# Pairing a minibinder with a DUF3782 sheet

A methionine on the target's beta sheet offers a flexible, greasy resting place for a binder helix. The target is a DUF3782 domain-containing protein from a Magnetococcales bacterium, possibly just one domain of it, and the binder is a 64-residue minibinder.

Target sequence: MEIDLLVVNTEVVVLVEVKSRLTEDDVREHLTRLAEFKDFFREYADKRIMGAVAGIVIGESVERFAVNEGLFVMVQSGESMQFANDPEFQPRVW

Starting binder: MSERFRVIVLIDDDEDDEELAKKVAEALKEALLKEFSELGGTPTSVRLERKDDGWRLTILFFKS

Computed backbone of the complex, before any changes:
Amino acid sequence: MEIDLLVVNTEVVVLVEVKSRLTEDDVREHLTRLAEFKDFFREYADKRIMGAVAGIVIGESVERFAVNEGLFVMVQSGESMQFANDPEFQPRVW
Amino acid sequence: MSERFRVIVLIDDDEDDEELAKKVAEALKEALLKEFSELGGTPTSVRLERKDDGWRLTILFFKS
Repeated sequence: MEIDLLVVNTEVVVLVEVKSRLTEDDVREHLTRLAEFKDFFREYADKRIMGAVAGIVIGESVERFAVNEGLFVMVQSGESMQFANDPEFQPRVW
Repeated sequence: MSERFRVIVLIDDDEDDEELAKKVAEALKEALLKEFSELGGTPTSVRLERKDDGWRLTILFFKS
């Protein structure tokens, strides 16, 4: 798994939502937080914001939804976490 | 000339999954360090801190 973060003389902030069982509602709420983040945290207003969700249980449709919305998706695999995104995934920047 | 990059990862957890959030933070740390090493970057600071509402991972990279 490869994270493709492009950082050119700027700061990048990644917001991660973690739930043991990740639902589509959890993903939608996280997307709302991402859209509002800079309004509530003005110190990050000039930063590149990216999003991720992580869970132990993620349904196939929820995973696909999160990936299509531009989020990194991490799923528990054994004792570690693995990205569900394919190597060609490009994250959305808020 | 050298370039400095700062990546901040803010991990929000609820009361009942602090350990899962830490596993996520450790996995993200490993992935970021690997990715930047493959691009020729050298981490100069790596900090993982527990905050009131989650974890903050801060990594500074230096590319010469």

At the start, the binder's first strand pairs with the target strand running from Val12 to Val18. Its helix lies across that methionine, target Met81, and the hydrophobic residues around it. Every structure and outcome here is predicted; none is measured. Each step makes one or more swaps in the parent, the best binder so far.

## The paired strand and the helix face

Q: Binder Asp12 makes backbone hydrogen bonds with target Val16 and Val18, near the like charge of Glu17. Binder Val24, on the helix, nestles among target Val18, Ala54, Met74 and Met81. What follows from Asp12 to Val with Val24 to Met?

A: Predicted binding is far weaker, and the parent stays. No reliable complex emerges. Methionine may be too long for the space valine fills, but either swap could be responsible.

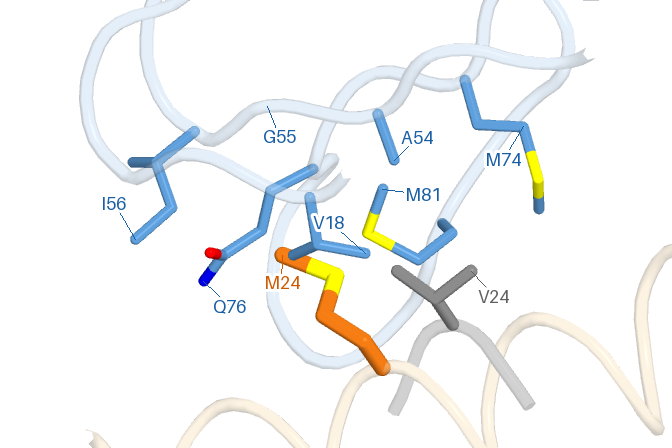
Val24 to Met near target Val18, Ala54, Met74 and Met81, with the old side chain gray, the new one orange and target residues blue. In every panel, a dashed line is a polar contact in that particular model; the text follows the consensus of the predictions, so the two can differ.

Q: Phe5 on the binder's first strand grazes target Thr10, and Asp17 in the following loop hydrogen bonds to target Ser20. How do Phe5 to Tyr and Asp17 to His fare?

A: The modelled interaction gets much weaker, so neither is kept. The binder cannot be placed with confidence. A ring may fit the loop poorly, though its effect cannot be separated from the tyrosine's.

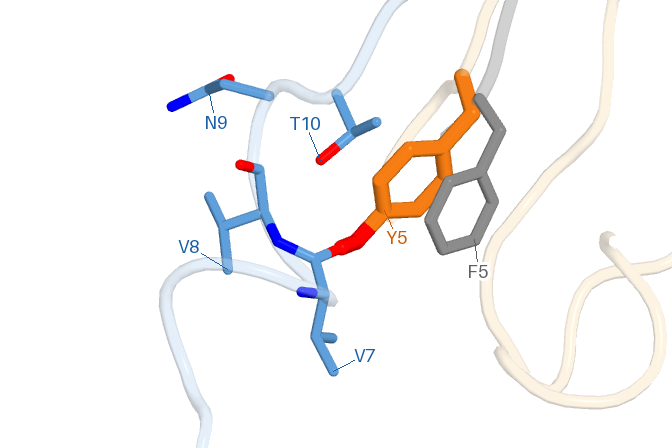
Phe5 to Tyr beside target Val8, Asn9 and Thr10.

Q: Leu28 on the binder helix rests against target Met74 and Phe83. What does Leu28 to Phe do?

A: Predicted affinity is higher, and this becomes the parent. The ring keeps both contacts and also reaches target Val14, Val16 and Ala52. This hydrophobic hollow probably suits a nonpolar side chain with more reach than leucine.

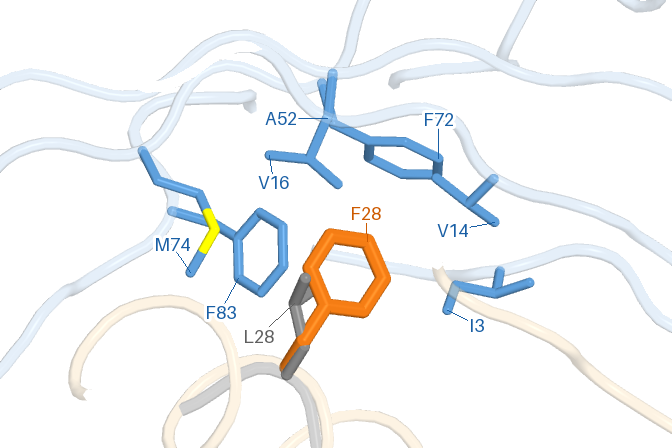
Leu28 to Phe among target Val14, Val16, Ala52, Met74 and Phe83.

Q: Binder Ser2 brushes target Asn9. Binder Arg6 forms a salt bridge with target Glu11 and backbone bonds with Thr10 and Val12. What about Ser2 to Asn with Arg6 to Met?

A: Predicted binding is about the same, and the parent stands. Asn2 makes no lasting contact, while Met6 keeps the backbone bonds and still leans on target Glu11. The salt bridge appears dispensable.

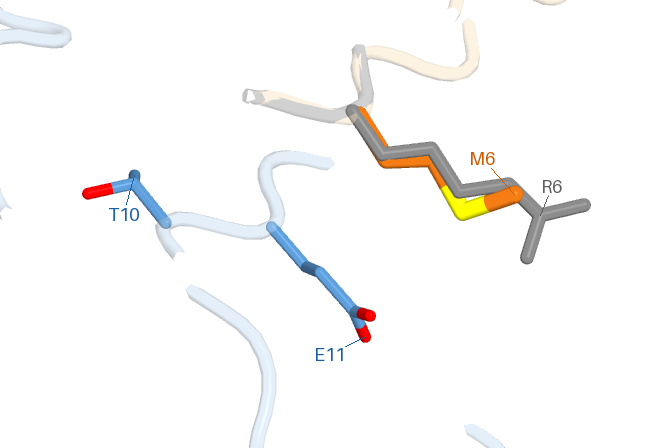
Arg6 to Met beside target Thr10 and Glu11.

Q: Leu32, farther along the binder helix, only just reaches target Ile3. What happens with Leu32 to Trp?

A: Predicted affinity is far lower, and the swap is dropped. There is no dependable bound structure to inspect. The bulky indole may crowd the target or the binder's own core, since light contact need not mean spare room.

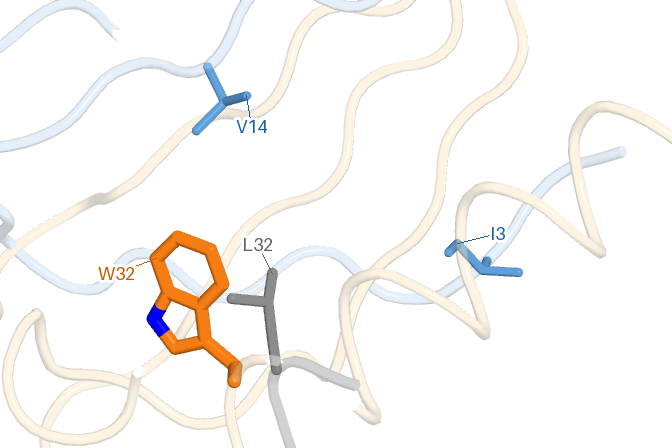
Leu32 to Trp near target Ile3 and Val14.

Q: Binder Ile8 lies against target Val13 and makes backbone bonds with Val12 and Val14. Binder Val24 still sits among target Val18, Ala54, Met74 and Met81. How do Ile8 to Val and Val24 to Asp turn out?

A: The pair is expected to hurt badly and is discarded. No convincing pose remains. Burying a carboxylate among hydrophobic side chains is costly, making Asp24 the likelier cause, although it is not tested alone.

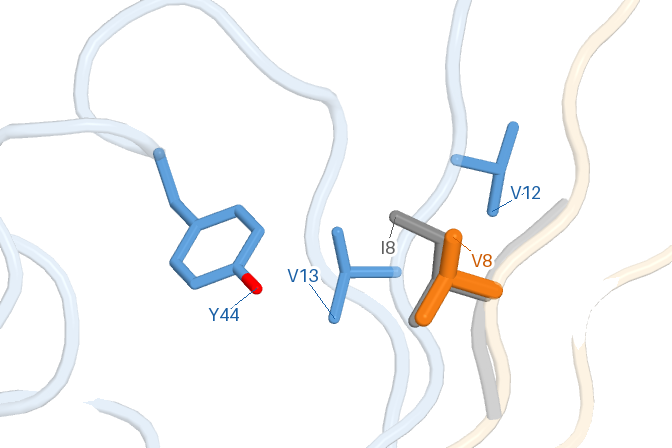
Ile8 to Val, overlaid on the parent's pose, with target Val12, Val13 and Tyr44.

Q: On the binder strand, Val9 touches target Val14 and Ile11 touches target Val16. What comes of Val9 to Met with Ile11 to Phe?

A: Predicted binding is much weaker, leaving the parent in place. The docking becomes uncertain. Both swaps add bulk where the strands meet, and one or both may obstruct close backbone pairing.

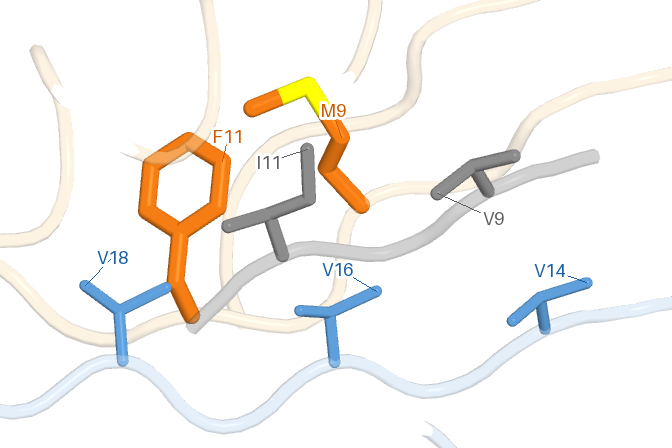
Val9 to Met and Ile11 to Phe, overlaid on the parent's pose, with target Val14, Val16 and Val18.

Q: Leu20 on the binder helix contacts target Val18, Ile56 and Met81. Binder Phe28 fills the hollow of target Val14, Val16, Ala52, Met74 and Phe83. What do Leu20 to Gln and Phe28 to Ile do?

A: The modelled interaction gets far weaker, and both are set aside. Gln20 loses target Met81, and Ile28 reaches only target Val16 and Met74. A polar amide and a shorter, branched side chain probably cover this surface less well, though the share of each is unknown.

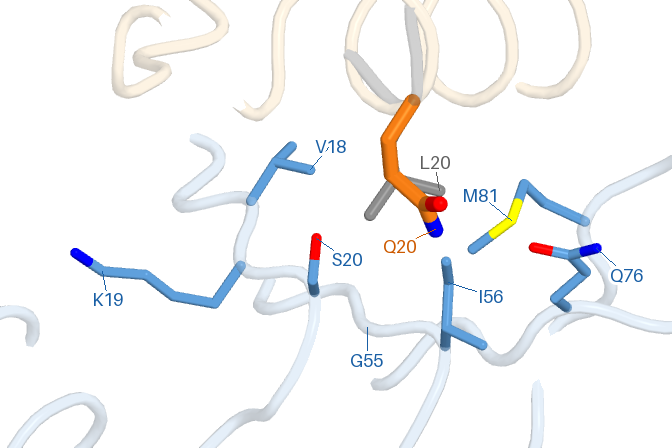
Leu20 to Gln near target Val18, Ile56 and Met81.

## The strand and its following loop

Q: Binder Asp12 now has a backbone bond to target Val16 and remains close to target Glu17. What is the effect of Asp12 to Arg?

A: Predicted binding is stronger, and Arg12 is carried forward. It forms a salt bridge with target Glu17 and backbone bonds with Val16 and Val18. Turning repulsion into attraction likely outweighs the cost of approaching the target's positive Arg33.

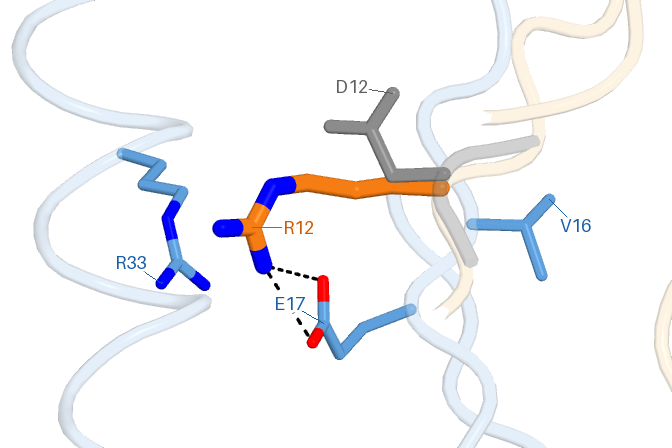
Asp12 to Arg with target Val16, Glu17 and Arg33.

Q: Binder Asp17 touches target Lys19 and hydrogen bonds to Ser20. Leu39, late in the binder helix, meets target Leu6. How does the design respond to Asp17 to Phe with Leu39 to Met?

A: Its predicted affinity is much lower, so the parent is retained. The complex is too uncertain to read contacts from. A large ring may be unsuited to this polar spot, but the methionine could also contribute.

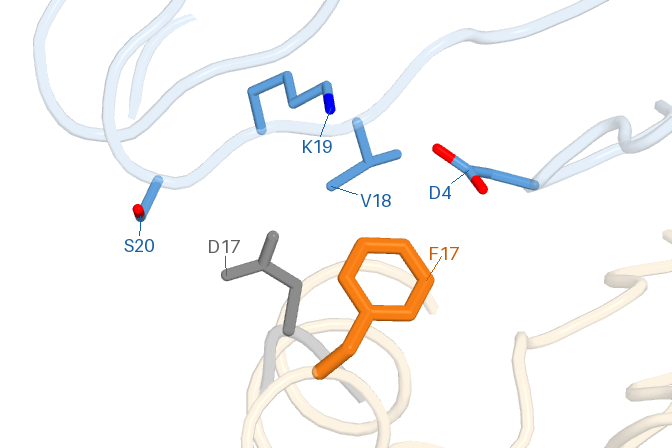
Asp17 to Phe near target Val18, Lys19 and Ser20.

Q: Binder Asp17 again starts against target Lys19 and Ser20, while Ala21 on the helix touches target Val18. What about Asp17 to Glu with Ala21 to Gly?

A: These swaps are expected to hurt greatly, and neither survives. The binder finds no trustworthy position. Glycine removes a methyl group and tends to loosen helices, while glutamate may be too long for the loop; either could explain the loss.

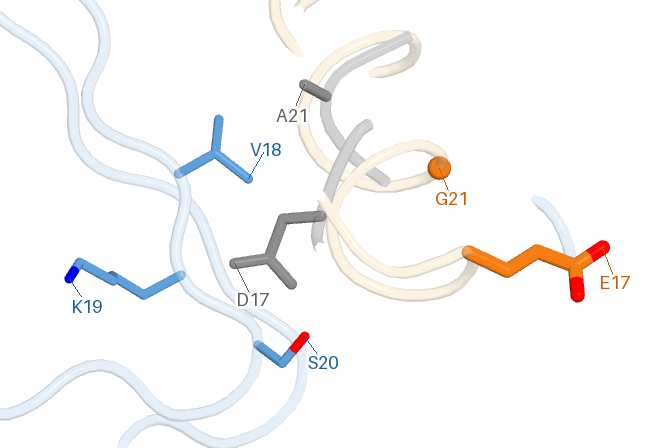
Asp17 to Glu and Ala21 to Gly, overlaid on the parent's pose, with target Val18, Lys19 and Ser20.

Q: Binder Ile8 pairs with target Val12 and Val14 and leans on Val13. In the binder loop, Asp13 skims target Val18. What results from Ile8 to Thr with Asp13 to Ala?

A: The modelled interaction gets stronger, and both swaps join the parent. Thr8 preserves isoleucine's contacts and Ala13 settles against target Val18, although binder Ala21 loses its contact there. Removing a charge beside that valine plausibly helps, and threonine suits strands, but neither swap can be credited alone.

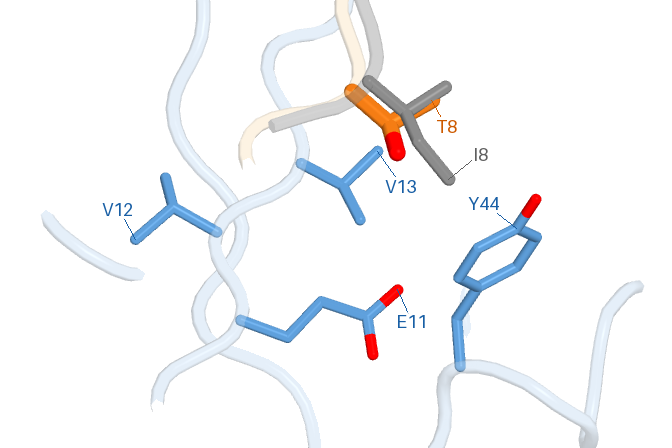
Ile8 to Thr beside target Glu11, Val12, Val13 and Tyr44.

## The helix and the rim of the site

Q: Binder Phe28 spans target Val14, Val16, Ala52, Met74 and Phe83. What does Phe28 to Met do?

A: Predicted affinity is essentially unchanged, and phenylalanine stays. Met28 touches only target Met74 and Phe83, while binder Val24 picks up Met74. Leucine had the same partners at position 28, so contacts alone do not explain why methionine matches phenylalanine. Its length and flexibility may matter.

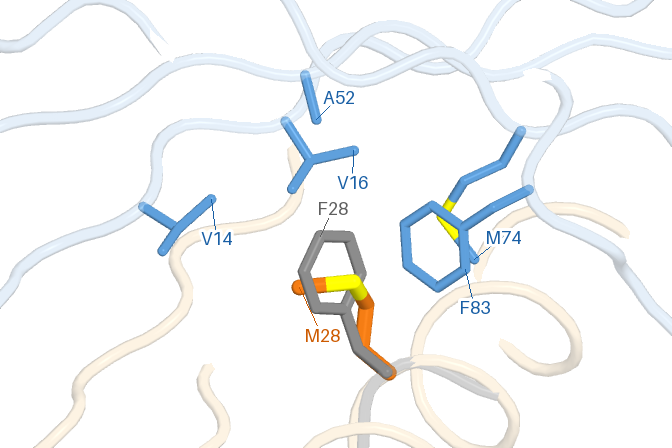
Phe28 to Met among target Val14, Val16, Ala52, Met74 and Phe83.

Q: Ala27 on the binder helix sits against target Met81. How does Ala27 to Leu fare?

A: Predicted binding is weaker, so alanine remains. Leucine adds target Met74, Gln82 and Phe83, and binder Val24 gains Met74, but binder Thr8 loses target Val13. The larger side chain may shift the binder at the strand's expense, so added contacts need not mean a better fit.

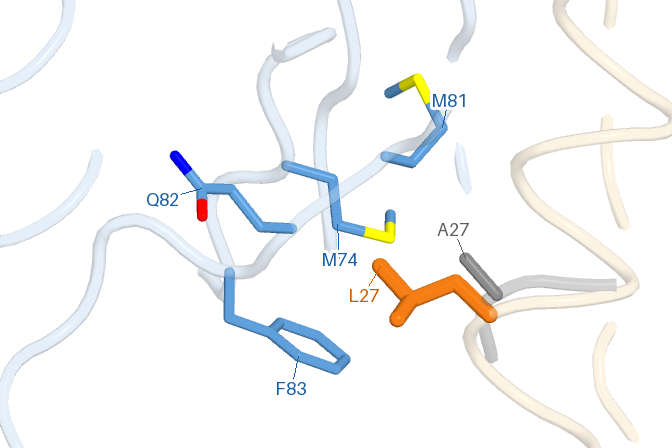
Ala27 to Leu with target Met74, Met81, Gln82 and Phe83.

Q: Binder Glu3 has a glancing contact with target Val8. Binder Asp17 touches target Lys19 and bonds to Ser20. What follows from Glu3 to Leu with Asp17 to Asn?

A: The modelled interaction holds about steady, and the parent is kept. Leu3 has no stable partner, Asn17 only brushes target Val18, Lys19 and Ser20, and binder Val24 gains target Met74. The hydrogen bond thus seems nonessential, and the earlier losses involving position 17 more likely reflect size or the accompanying swaps.

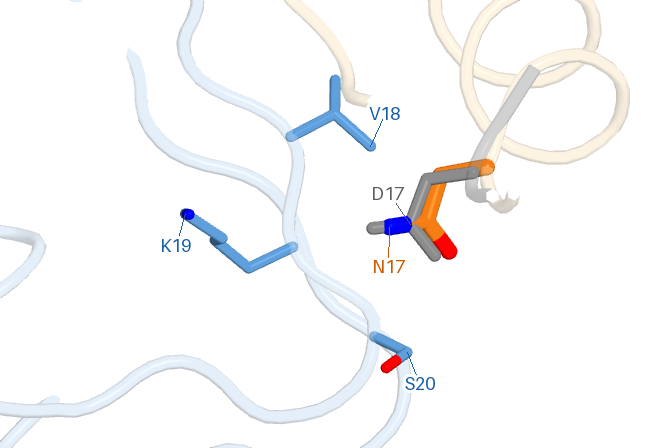
Asp17 to Asn beside target Val18, Lys19 and Ser20.

Q: In the current parent, neither Phe36 nor Leu39 on the binder helix keeps a consistent hold on the target. What happens with Phe36 to Gly and Leu39 to Glu?

A: Predicted affinity is higher, giving a new parent. Glu39 lies along target Asp4, Leu5 and Leu6 and hydrogen bonds to their backbone, despite Asp4's like charge. Gly36 lightly touches the two leucines. Binder Leu32 and Glu35 gain contact with target Leu5, and binder Arg12 rests against target Glu17, while binder Arg6 loses its backbone bond to target Thr10. Glutamate probably anchors the target's N-terminal loop, with glycine perhaps making room, but this step does not separate their roles.

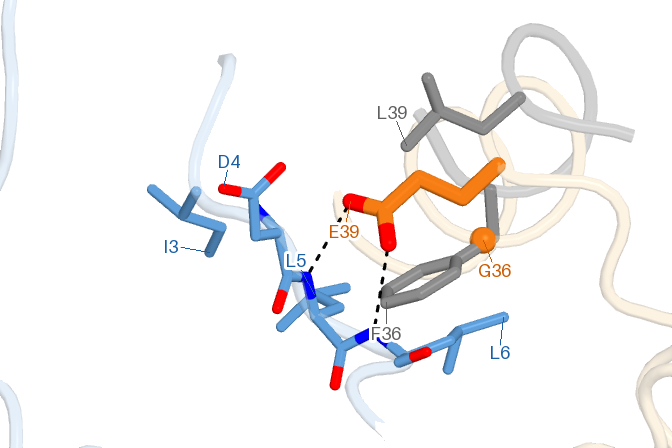
Leu39 to Glu and Phe36 to Gly near target Ile3, Asp4, Leu5 and Leu6.

Q: Binder Glu39 bonds to the backbone of target Asp4, Leu5 and Leu6, and Lys63 on the binder's third strand touches that same Leu6. What do Glu39 to Leu and Lys63 to Asp do?

A: They are expected to hurt and are not adopted. Leu39 keeps only target Leu5, without hydrogen bonds, and Asp63 has no lasting contact. Other contacts rearrange: binder Phe5 moves from target Leu6 to Leu5, for example, and binder Ala31 loses target Phe83. This fits an anchoring role for glutamate, though losing the lysine may also count.

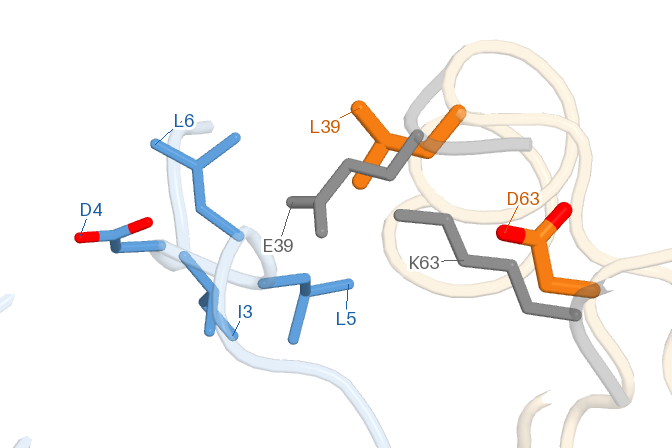
Glu39 to Leu and Lys63 to Asp near target Asp4, Leu5 and Leu6.

Q: Asp16 in the binder loop has no regular partner on the target. What is the effect of Asp16 to Glu?

A: Predicted binding is much the same, and the parent stays. Glutamate finds no partner either, so a swap that preserves charge probably has little to act on here.

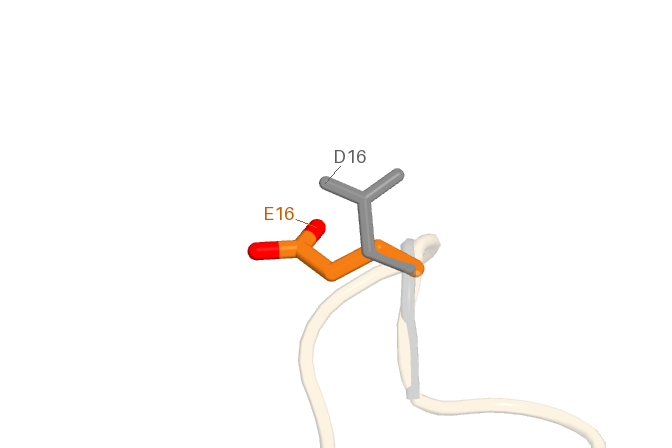
Asp16 to Glu, with no target residue near enough to draw.

## The whole interface

The best design carries Ile8 to Thr, Asp12 to Arg, Asp13 to Ala, Leu28 to Phe, Phe36 to Gly and Leu39 to Glu. Its predicted binding is far stronger than the starting binder's, and its interface is modelled with confidence.

Final binder: MSERFRVTVLIRADEDDEELAKKVAEAFKEALLKEGSEEGGTPTSVRLERKDDGWRLTILFFKS

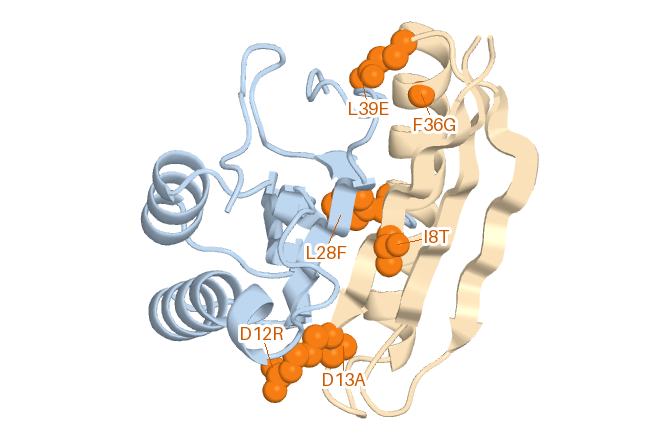
The final complex, with the target pale blue, the binder pale orange and side chains that differ from the start as orange spheres.

The predictions favor a binder strand whose positions 6, 8, 10 and 12 pair with the target's backbone from Val12 to Val18. Arginine suits position 12, opposite target Glu17, and threonine at 8 together with alanine at 13 is preferred to the original pair.

On the binder helix, they favor nonpolar side chains sized to the surface around target Met74, Met81 and Phe83: leucine at 20, alanine at 21 and 27, valine at 24, and phenylalanine or methionine at 28. Glutamate at 39, accompanied by glycine at 36, extends the interface to the backbone of the target's N-terminal loop.

They argue against leucine at binder position 27 and tryptophan at 32, both probably too bulky. With less certainty, because the swaps come in pairs, they also disfavor larger residues at 9, 11, 17 and 24, polar or charged ones at 20 and 24, glycine at 21 and isoleucine at 28.